The target is a YkgJ family cysteine cluster protein from Saccharicrinis aurantiacus.

Target sequence: MSESMRICLSCGICCDGTLIGFVQLHTEEIPAVRKIIEVEEEGQQGIFLQPCKQFSCNGCKVYAERPIECGKYECGLLKSAAKKELTFEDAVDVVAAVKQKTALITEHIASLDIKLHSKSFYFQMFELKKLFRKNKSNIALSPSQEKLLAEVEELDEMLVKYYDVSFK

Starting binder sequence: MSRLSKYSPEVRERVDAAVREGVEEVKRIARERGLKVGEVSRSAIERIGFNAEEALDDLPFDVLLDAHRSFYFKRGALAESQ

Predicted complex (target, then binder):
């Protein structure tokens, strides 16, 4: 098993919707993918939303038969590992740190009883920022709300640094 | 059937305009970099989409997500035509 595969299967933060909110499908693969994942279609185009139902605690259940764009996607972490800018152990530590941050943010959102419509953490971050942007223009944010935004900013900095992904 | 059909004509028109602007920006970036549309990176595509959709910032987030879907459907069709 290649080092990239080991990192990817143990990571899962694109499949779980942390880094991206959906995957675009090529027209020719839609019939096959439709059998295993719920596809949203318009014309001859299709997407499926993250979190992906084929992702599990043991990684992607269909890794060898991944949709074209899943197979082509090389996140910033994999790029850095391929360039030897990170060791495998460093990559594992980054993954763990990101997952810890997303879990803390998710718990904080729930504790504030904030209702978000998006299924993916990725789109939830955009939704959350929009919600607080509207509130900021009307009333001051609470200390707890400001702490939540600071946590999101900290995560954004990690994702920019290690994955070349941003919520901004 | 379009996911936008549930919105008023005014909202649909604003969404369509934002989507067109995003698609034109993808084409501009691809031209500048000597790339086909399908070769523009995912992070660049997403950033372009969200930037164009800022014109819709006064609308509920569900509308922005549907605009984002529409942007990807149009971008995908364009990429496959090349």
């Amino acid at each position: 098993m290649s080092e990239s595969m080991r990192i990817c299967l143990s990571c899962g933060i694109c499949c779980d919707g942390t880094l991206i909110g959906f995957v675009q499908l090529h027209t020719e693969e839609i019939p096959a993918v439709r059998k295993i994942i719920e596809v949203e279609e318009e014309g001859q185009q299709g997407i499926f939303l993250q979190p992906c139902k084929q992702f599990s605690c043991n990684g992607c259940k269909v890794y060898a038969e991944r949709p074209i764009e899943c197979g082509k996607y090389e996140c910033g972490l994999l790029k850095s590992a391929a360039k030897k800018e990170l060791t495998f152990e460093d990559a594992v530590d980054v993954v763990a740190a990101v997952k810890q941050k997303t879990a803390l943010i998710t718990e904080h959102i729930a504790s504030l009883d904030i209702k978000l419509h998006s299924k993916s953490f990725y789109f939830q971050m955009f939704e959350l920022k929009k919600l607080f942007r509207k509130n900021k223009s009307n009333i001051a944010l609470s200390p707890s709300q400001e702490k939540l935004l600071a946590e999101v900013e900290e995560l954004d900095e990690m994702l920019v640094k290690y994955y070349d992904v941003s919520f901004k | 059937m379009s996911r936008l059909s549930k919105y008023s004509p005014e909202v649909r028109e604003r969404v369509d305009a934002a989507v067109r602007e995003g698609v034109e920006e993808v084409k501009r970036i691809a031209r500048e970099r000597g790339l086909k549309v399908g070769e523009v990176s995912r992070s660049a595509i997403e950033r372009i989409g969200f930037n164009a959709e800022e014109a819709l910032d006064d609308l509920p987030f569900d509308v922005l997500l549907d605009a984002h879907r529409s942007f990807y459907f149009k971008r995908g069709a364009l990429a496959e035509s090349q």

The structures here are computer models, and every effect on binding is a calculated estimate rather than a laboratory measurement.

Mutant 1: D58→Y

The first mutation replaces an aspartate in the binder's loop before helix 3. D58 lies at the edge of the interface, in light contact with target K130 and K134. The modelled interface deteriorates. Y58 keeps only a faint contact with target K130; binder L64 gains contact with that lysine, while binder R42 loses target Y73. Removing a negative charge near two target lysines probably contributes.

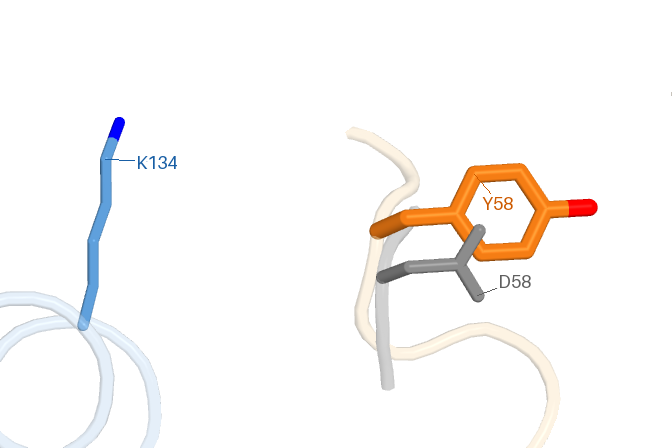
D58→Y on the binder, with the old side chain in gray, the new one in orange and target residue K134 in blue. Throughout, dashed lines are the polar contacts of just the one model drawn; only those that persist from model to model count as bonds in the text.

Mutant 2: S43→A

On the starting design again, this mutation trims a small polar residue in binder helix 2. S43 makes only a slight contact with target D164. The change is predicted to be harmless, leaving the interface about as good as before. A43 has no lasting contact with the target, and the likely reason is that the serine contributed little here.

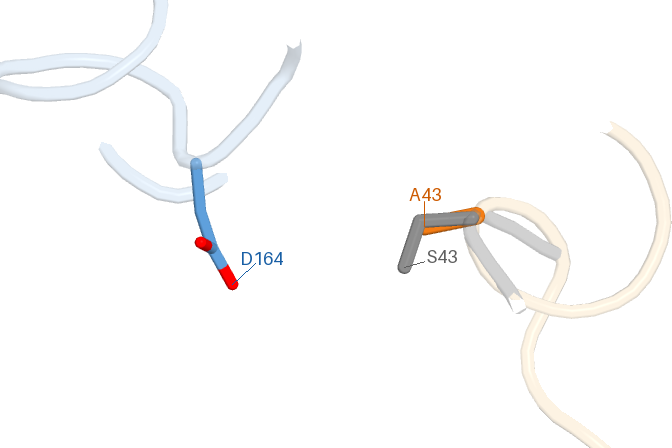
S43→A on the binder, shown with target residue D164.

Mutant 3: A77→E

A77, in binder helix 3, rests against target Q45. The mutation to glutamate makes the side chain longer and negatively charged. The predicted effect is neutral. E77 still rests against target Q45 and finds no new partner, so the preserved contact may be why little changes.

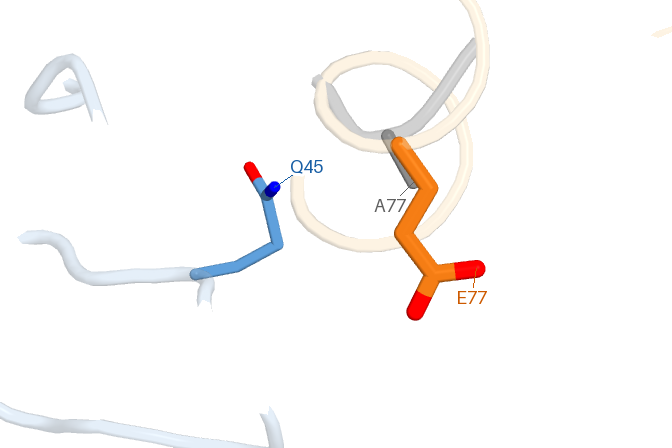
A77→E on the binder, shown with target residue Q45.

Mutant 4: R47→H + F73→V

Two mutations are made together in the best design so far, still the starting one. In helix 2, the side chain of R47 hydrogen-bonds to the backbone of target K168. In helix 3, F73 lies against target E42, Q45, G46 and I47. Together the changes are predicted to be harmful. H47 keeps the hydrogen bond, but V73 reaches only target E42 and Q45, and binder F50 loses target Y122. The smaller side chain at 73 may cover too little surface, though the pair cannot be separated.

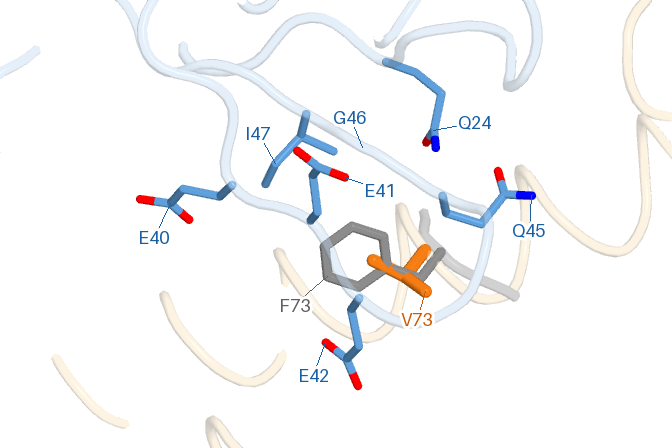
F73→V on the binder, shown with target residues Q24, E40, E41, E42, Q45, G46 and I47.

Mutant 5: P60→A + F73→H

This mutant keeps R47 and changes F73 differently, alongside loop residue P60, which has a slight contact with target K130. F73 again starts against target E42, Q45, G46 and I47. The modelled interface deteriorates severely, and the model no longer places the binder reliably, so no new contacts can be described for A60 or H73. Histidine is more polar than phenylalanine, which may suit this surface poorly, but the share of each mutation is unknown.

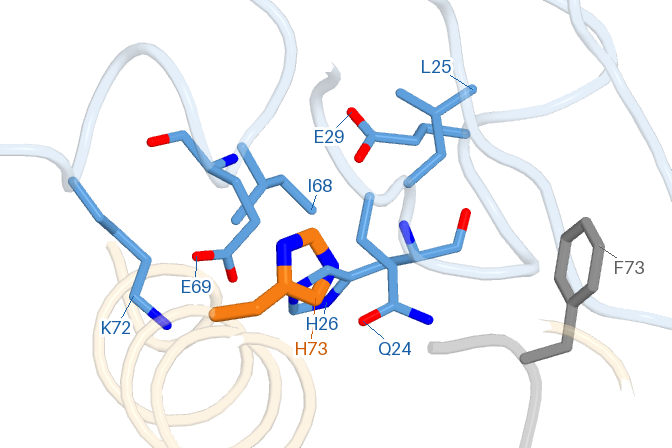
F73→H on the binder, with the mutant laid onto the earlier design's pose, near target residues Q24, L25, H26, E29, I68, E69 and K72.

Mutant 6: D62→Y

D62 sits near the start of binder helix 3, in slight contact with target H117. Here it becomes a large aromatic residue. The mutation is expected to hurt. Y62 finds no stable contact of its own, although binder F73 gains one with target E41. The contacts offer little explanation; the added bulk may simply be hard to accommodate.

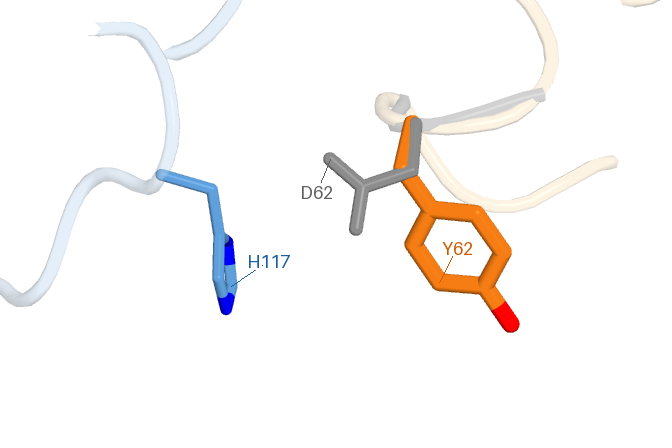
D62→Y on the binder, shown with target residue H117.

Mutant 7: F61→R + F73→N

Both mutations replace aromatic residues of binder helix 3 with polar ones. F61 lies against target F123, F126, E127 and K130, and F73 against target E42, Q45, G46 and I47. The predicted loss is large, and the binder's placement again becomes unreliable, leaving no new contacts to interpret. Losing two hydrophobic side chains at once is a plausible cause, but the mutant does not show which matters more.

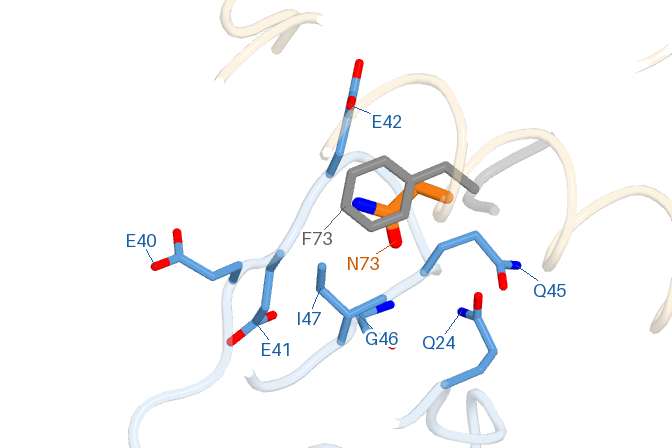
F73→N on the binder, shown with target residues Q24, E40, E41, E42, Q45, G46 and I47.

Mutant 8: E80→L

E80 lies near the end of binder helix 3. Its side chain hydrogen-bonds to target Q45 and to both the backbone and side chain of target T27, despite the like charge of target E28 nearby. Mutation to leucine is predicted to be harmful. L80 touches target Q44 instead; elsewhere, binder D57 loses its salt bridge with target K130 and binder A77 loses target Q45. Leucine's side chain cannot hydrogen-bond, which probably matters here.

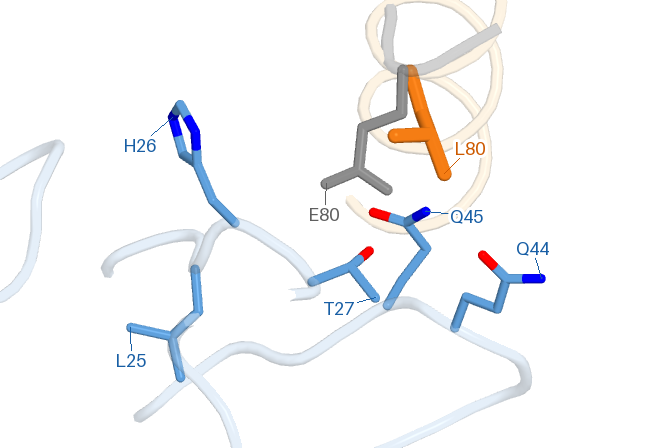
E80→L on the binder, shown with target residues L25, H26, T27, Q44 and Q45.

Mutant 9: S43→T

Position 43 is revisited with a slightly larger residue that keeps the hydroxyl group. In the best design so far, S43 has its slight contact with target D164. The modelled interface improves, and T43 is carried forward. Yet the listed contact is still only a faint one with target D164, so the contacts do not explain the gain.

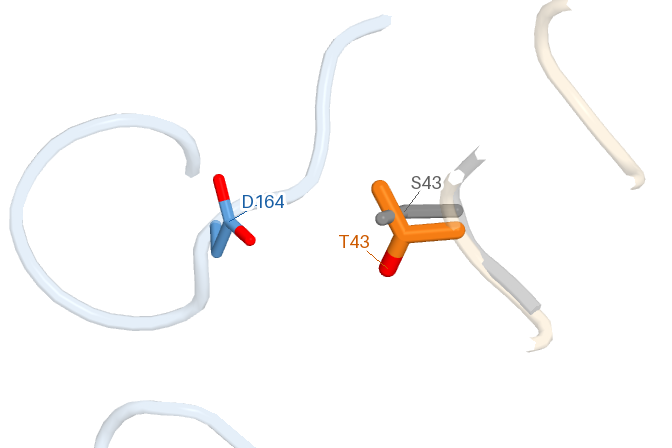
S43→T on the binder, shown with target residue D164.

Mutant 10: F50→V

Now with T43 in place, F50 in binder helix 2 sits against target Y122 and F126. Valine is smaller and not aromatic. This mutation is expected to hurt. V50 keeps target F126 but loses Y122. Elsewhere, the binder loses the salt bridge from R3 to target E40 and the hydrogen bond from E46 to target Y122, while D62 gains target H117 and L65 gains target S118. Reduced coverage of the target's aromatic residues is a likely factor.

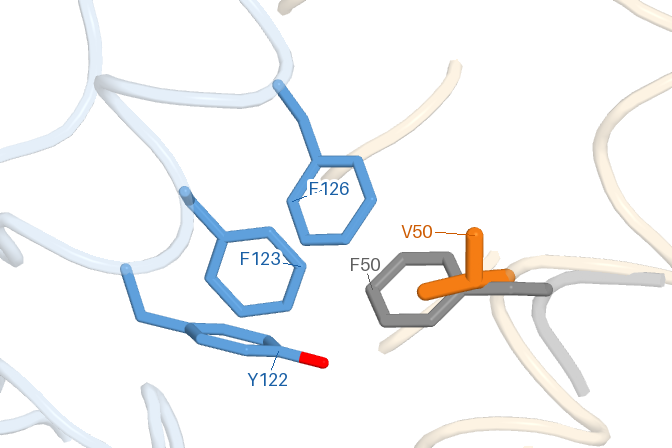
F50→V on the binder, shown with target residues Y122, F123 and F126.

Mutant 11: L65→A + E80→P

Both mutations fall in binder helix 3. L65 touches target F123, while the side chain of E80 hydrogen-bonds to the side chain and backbone of target T27, close to the like charge of E28. The pair is predicted to be very harmful. Neither A65 nor P80 keeps a stable contact, and binder F61 and D57 both lose contacts with target K130. Binder F73 gains target E40 and E41, evidently without compensating. Lost hydrophobic contact and lost hydrogen bonding may both contribute.

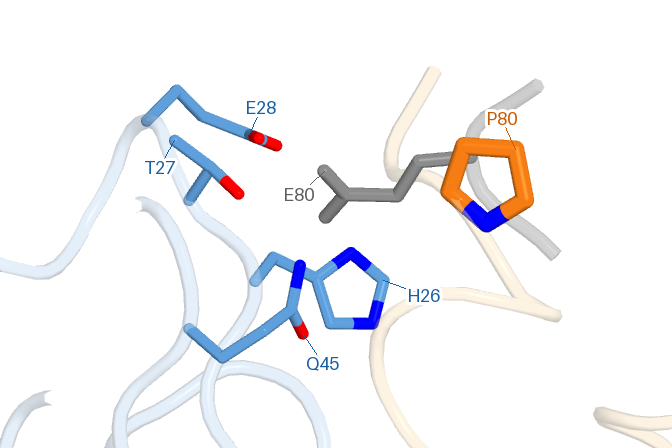
E80→P on the binder, shown with target residues H26, T27, E28 and Q45.

Mutant 12: R42→M

R42, in binder helix 2, touches target I20 and Y73, and its side chain hydrogen-bonds to the backbone of target F22. Methionine removes the charge. The mutation is predicted to be helpful, so M42 joins T43 in the best design so far. M42 keeps target I20 and Y73 and adds E69, while T43 gains target Y73 and V165. An uncharged, hydrophobic side chain probably suits I20 and Y73 better, even at the cost of a hydrogen bond.

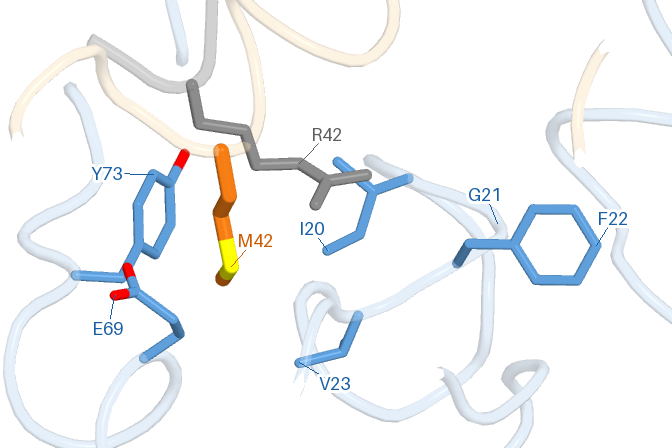
R42→M on the binder, shown with target residues I20, G21, F22, V23, E69 and Y73.

Mutant 13: M1→Q

M1, at the binder's N-terminus, has no stable contact with the target. Glutamine makes this end polar. The modelled interface deteriorates, even though the backbone of Q1 forms a hydrogen bond with target E42, M42 gains target V23 and F73 gains target G46. These contacts do not account for the loss.

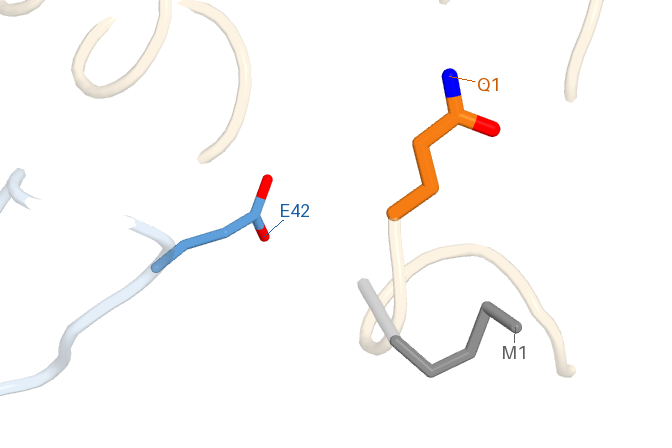
M1→Q on the binder, with the old binder laid onto the new pose, near target residue E42.

Mutant 14: F50→V + R75→L

Valine returns at position 50, now alongside M42, T43 and a second mutation. F50 lies against target Y122, F123 and F126; the side chain of R75, in helix 3, hydrogen-bonds to target Q24. Together these mutations are expected to help, and both are carried forward. V50 keeps target F123 and F126, and L75 only grazes Q24. Binder R47 gains a hydrogen bond to the backbone of target S166, while R3 loses its salt bridge with target E40. Since F50→V alone looked harmful in an earlier design, the gain may depend on R75→L or on the changed surroundings.

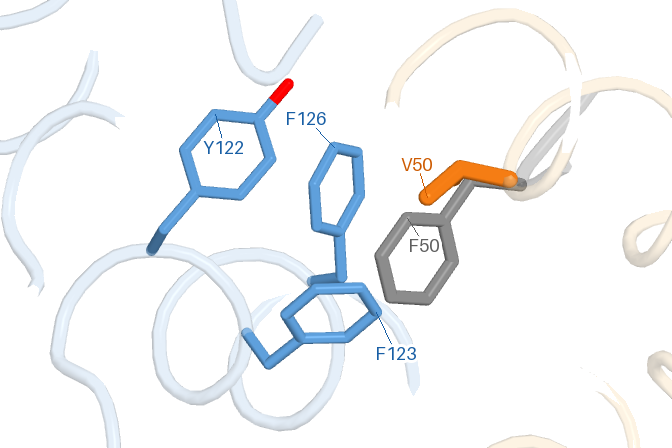
F50→V on the binder, shown with target residues Y122, F123 and F126.

Mutant 15: R47→V + H68→V

In the best design so far, R47 touches target F126, and its side chain hydrogen-bonds to the backbones of target S166 and K168. H68 lies against target F22 and F123. Replacing both with valine is predicted to be harmful. V68 keeps both contacts, but V47 has only a faint one with target Y122, and binder E46 and L65 lose target F22. The missing hydrogen bonds at 47 are a likely cause, though the mutations are not tested separately.

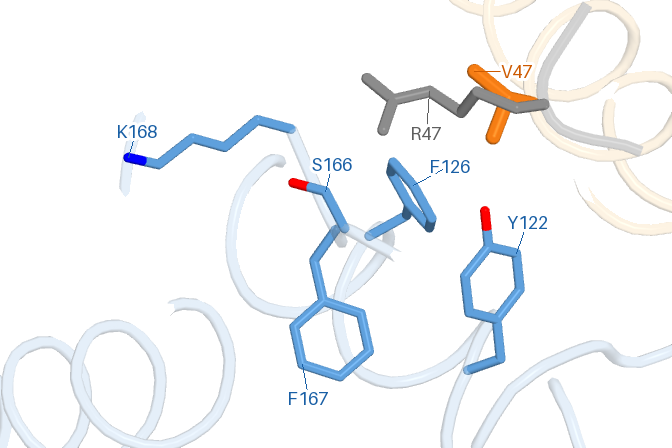
R47→V on the binder, shown with target residues Y122, F126, S166, F167 and K168.

Mutant 16: Y72→L

Y72, in binder helix 3, lies against target F22, Q24 and I47, and its backbone hydrogen-bonds to target Q24. Leucine removes the aromatic ring and hydroxyl but stays hydrophobic. The predicted change is negligible. L72 keeps all of these contacts, including the backbone hydrogen bond, which plausibly explains the result.

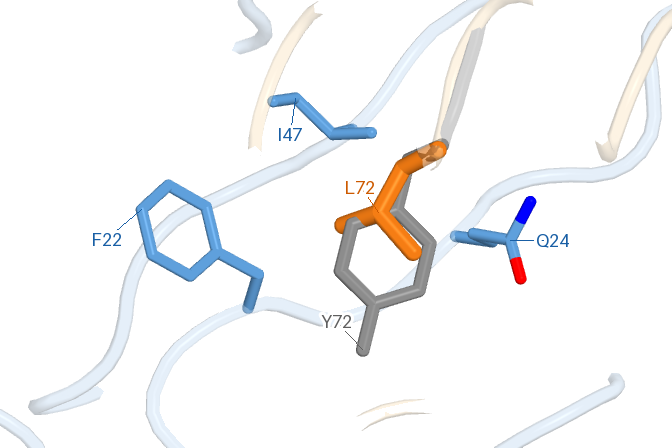
Y72→L on the binder, shown with target residues F22, Q24 and I47.

The best design overall

The best design is the one reached with mutant 14. It carries R42→M, S43→T, F50→V and R75→L, and its modelled interface is far better than that of the starting design.

Final binder sequence: MSRLSKYSPEVRERVDAAVREGVEEVKRIARERGLKVGEVSMTAIERIGVNAEEALDDLPFDVLLDAHRSFYFKLGALAESQ

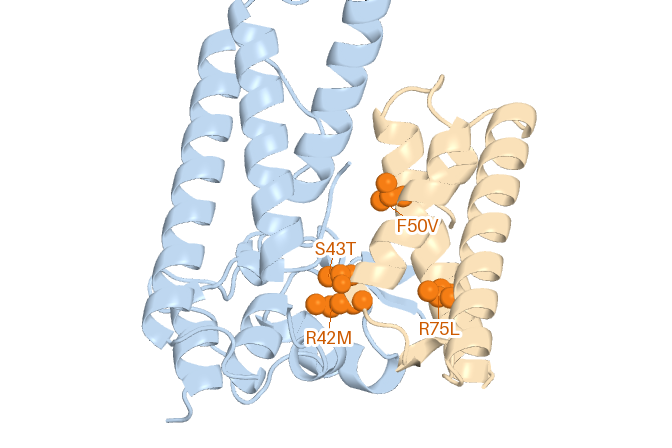
The whole final complex, with the target in pale blue, the binder in pale orange and the side chains that differ from the start as orange spheres.

What this target wants from a binder

The predictions favor a hydrophobic face on the binder, framed by well-placed polar groups. At position 42, methionine is preferred over arginine beside target I20 and Y73. At 43, threonine is favored and alanine tolerated. Phenylalanine looks best kept at 73, against target E40 to I47, and at 61, near target F123 and F126; every replacement there fared worse, but always as part of a pair. Position 50 depends on context: valine appears in the best design, yet looked harmful when tried alone earlier. Position 72 accepts tyrosine or leucine.

Among the polar positions, E80 is worth keeping for its hydrogen bonds to target T27, and R47 probably for those to the backbones of S166 and K168. Aspartate is preferred over tyrosine at 58 and 62. Position 77 tolerates alanine or glutamate. The predictions advise against shrinking or adding polarity to the large hydrophobic residues of helix 3 without a separate test, and against glutamine at position 1, for reasons the contacts leave open.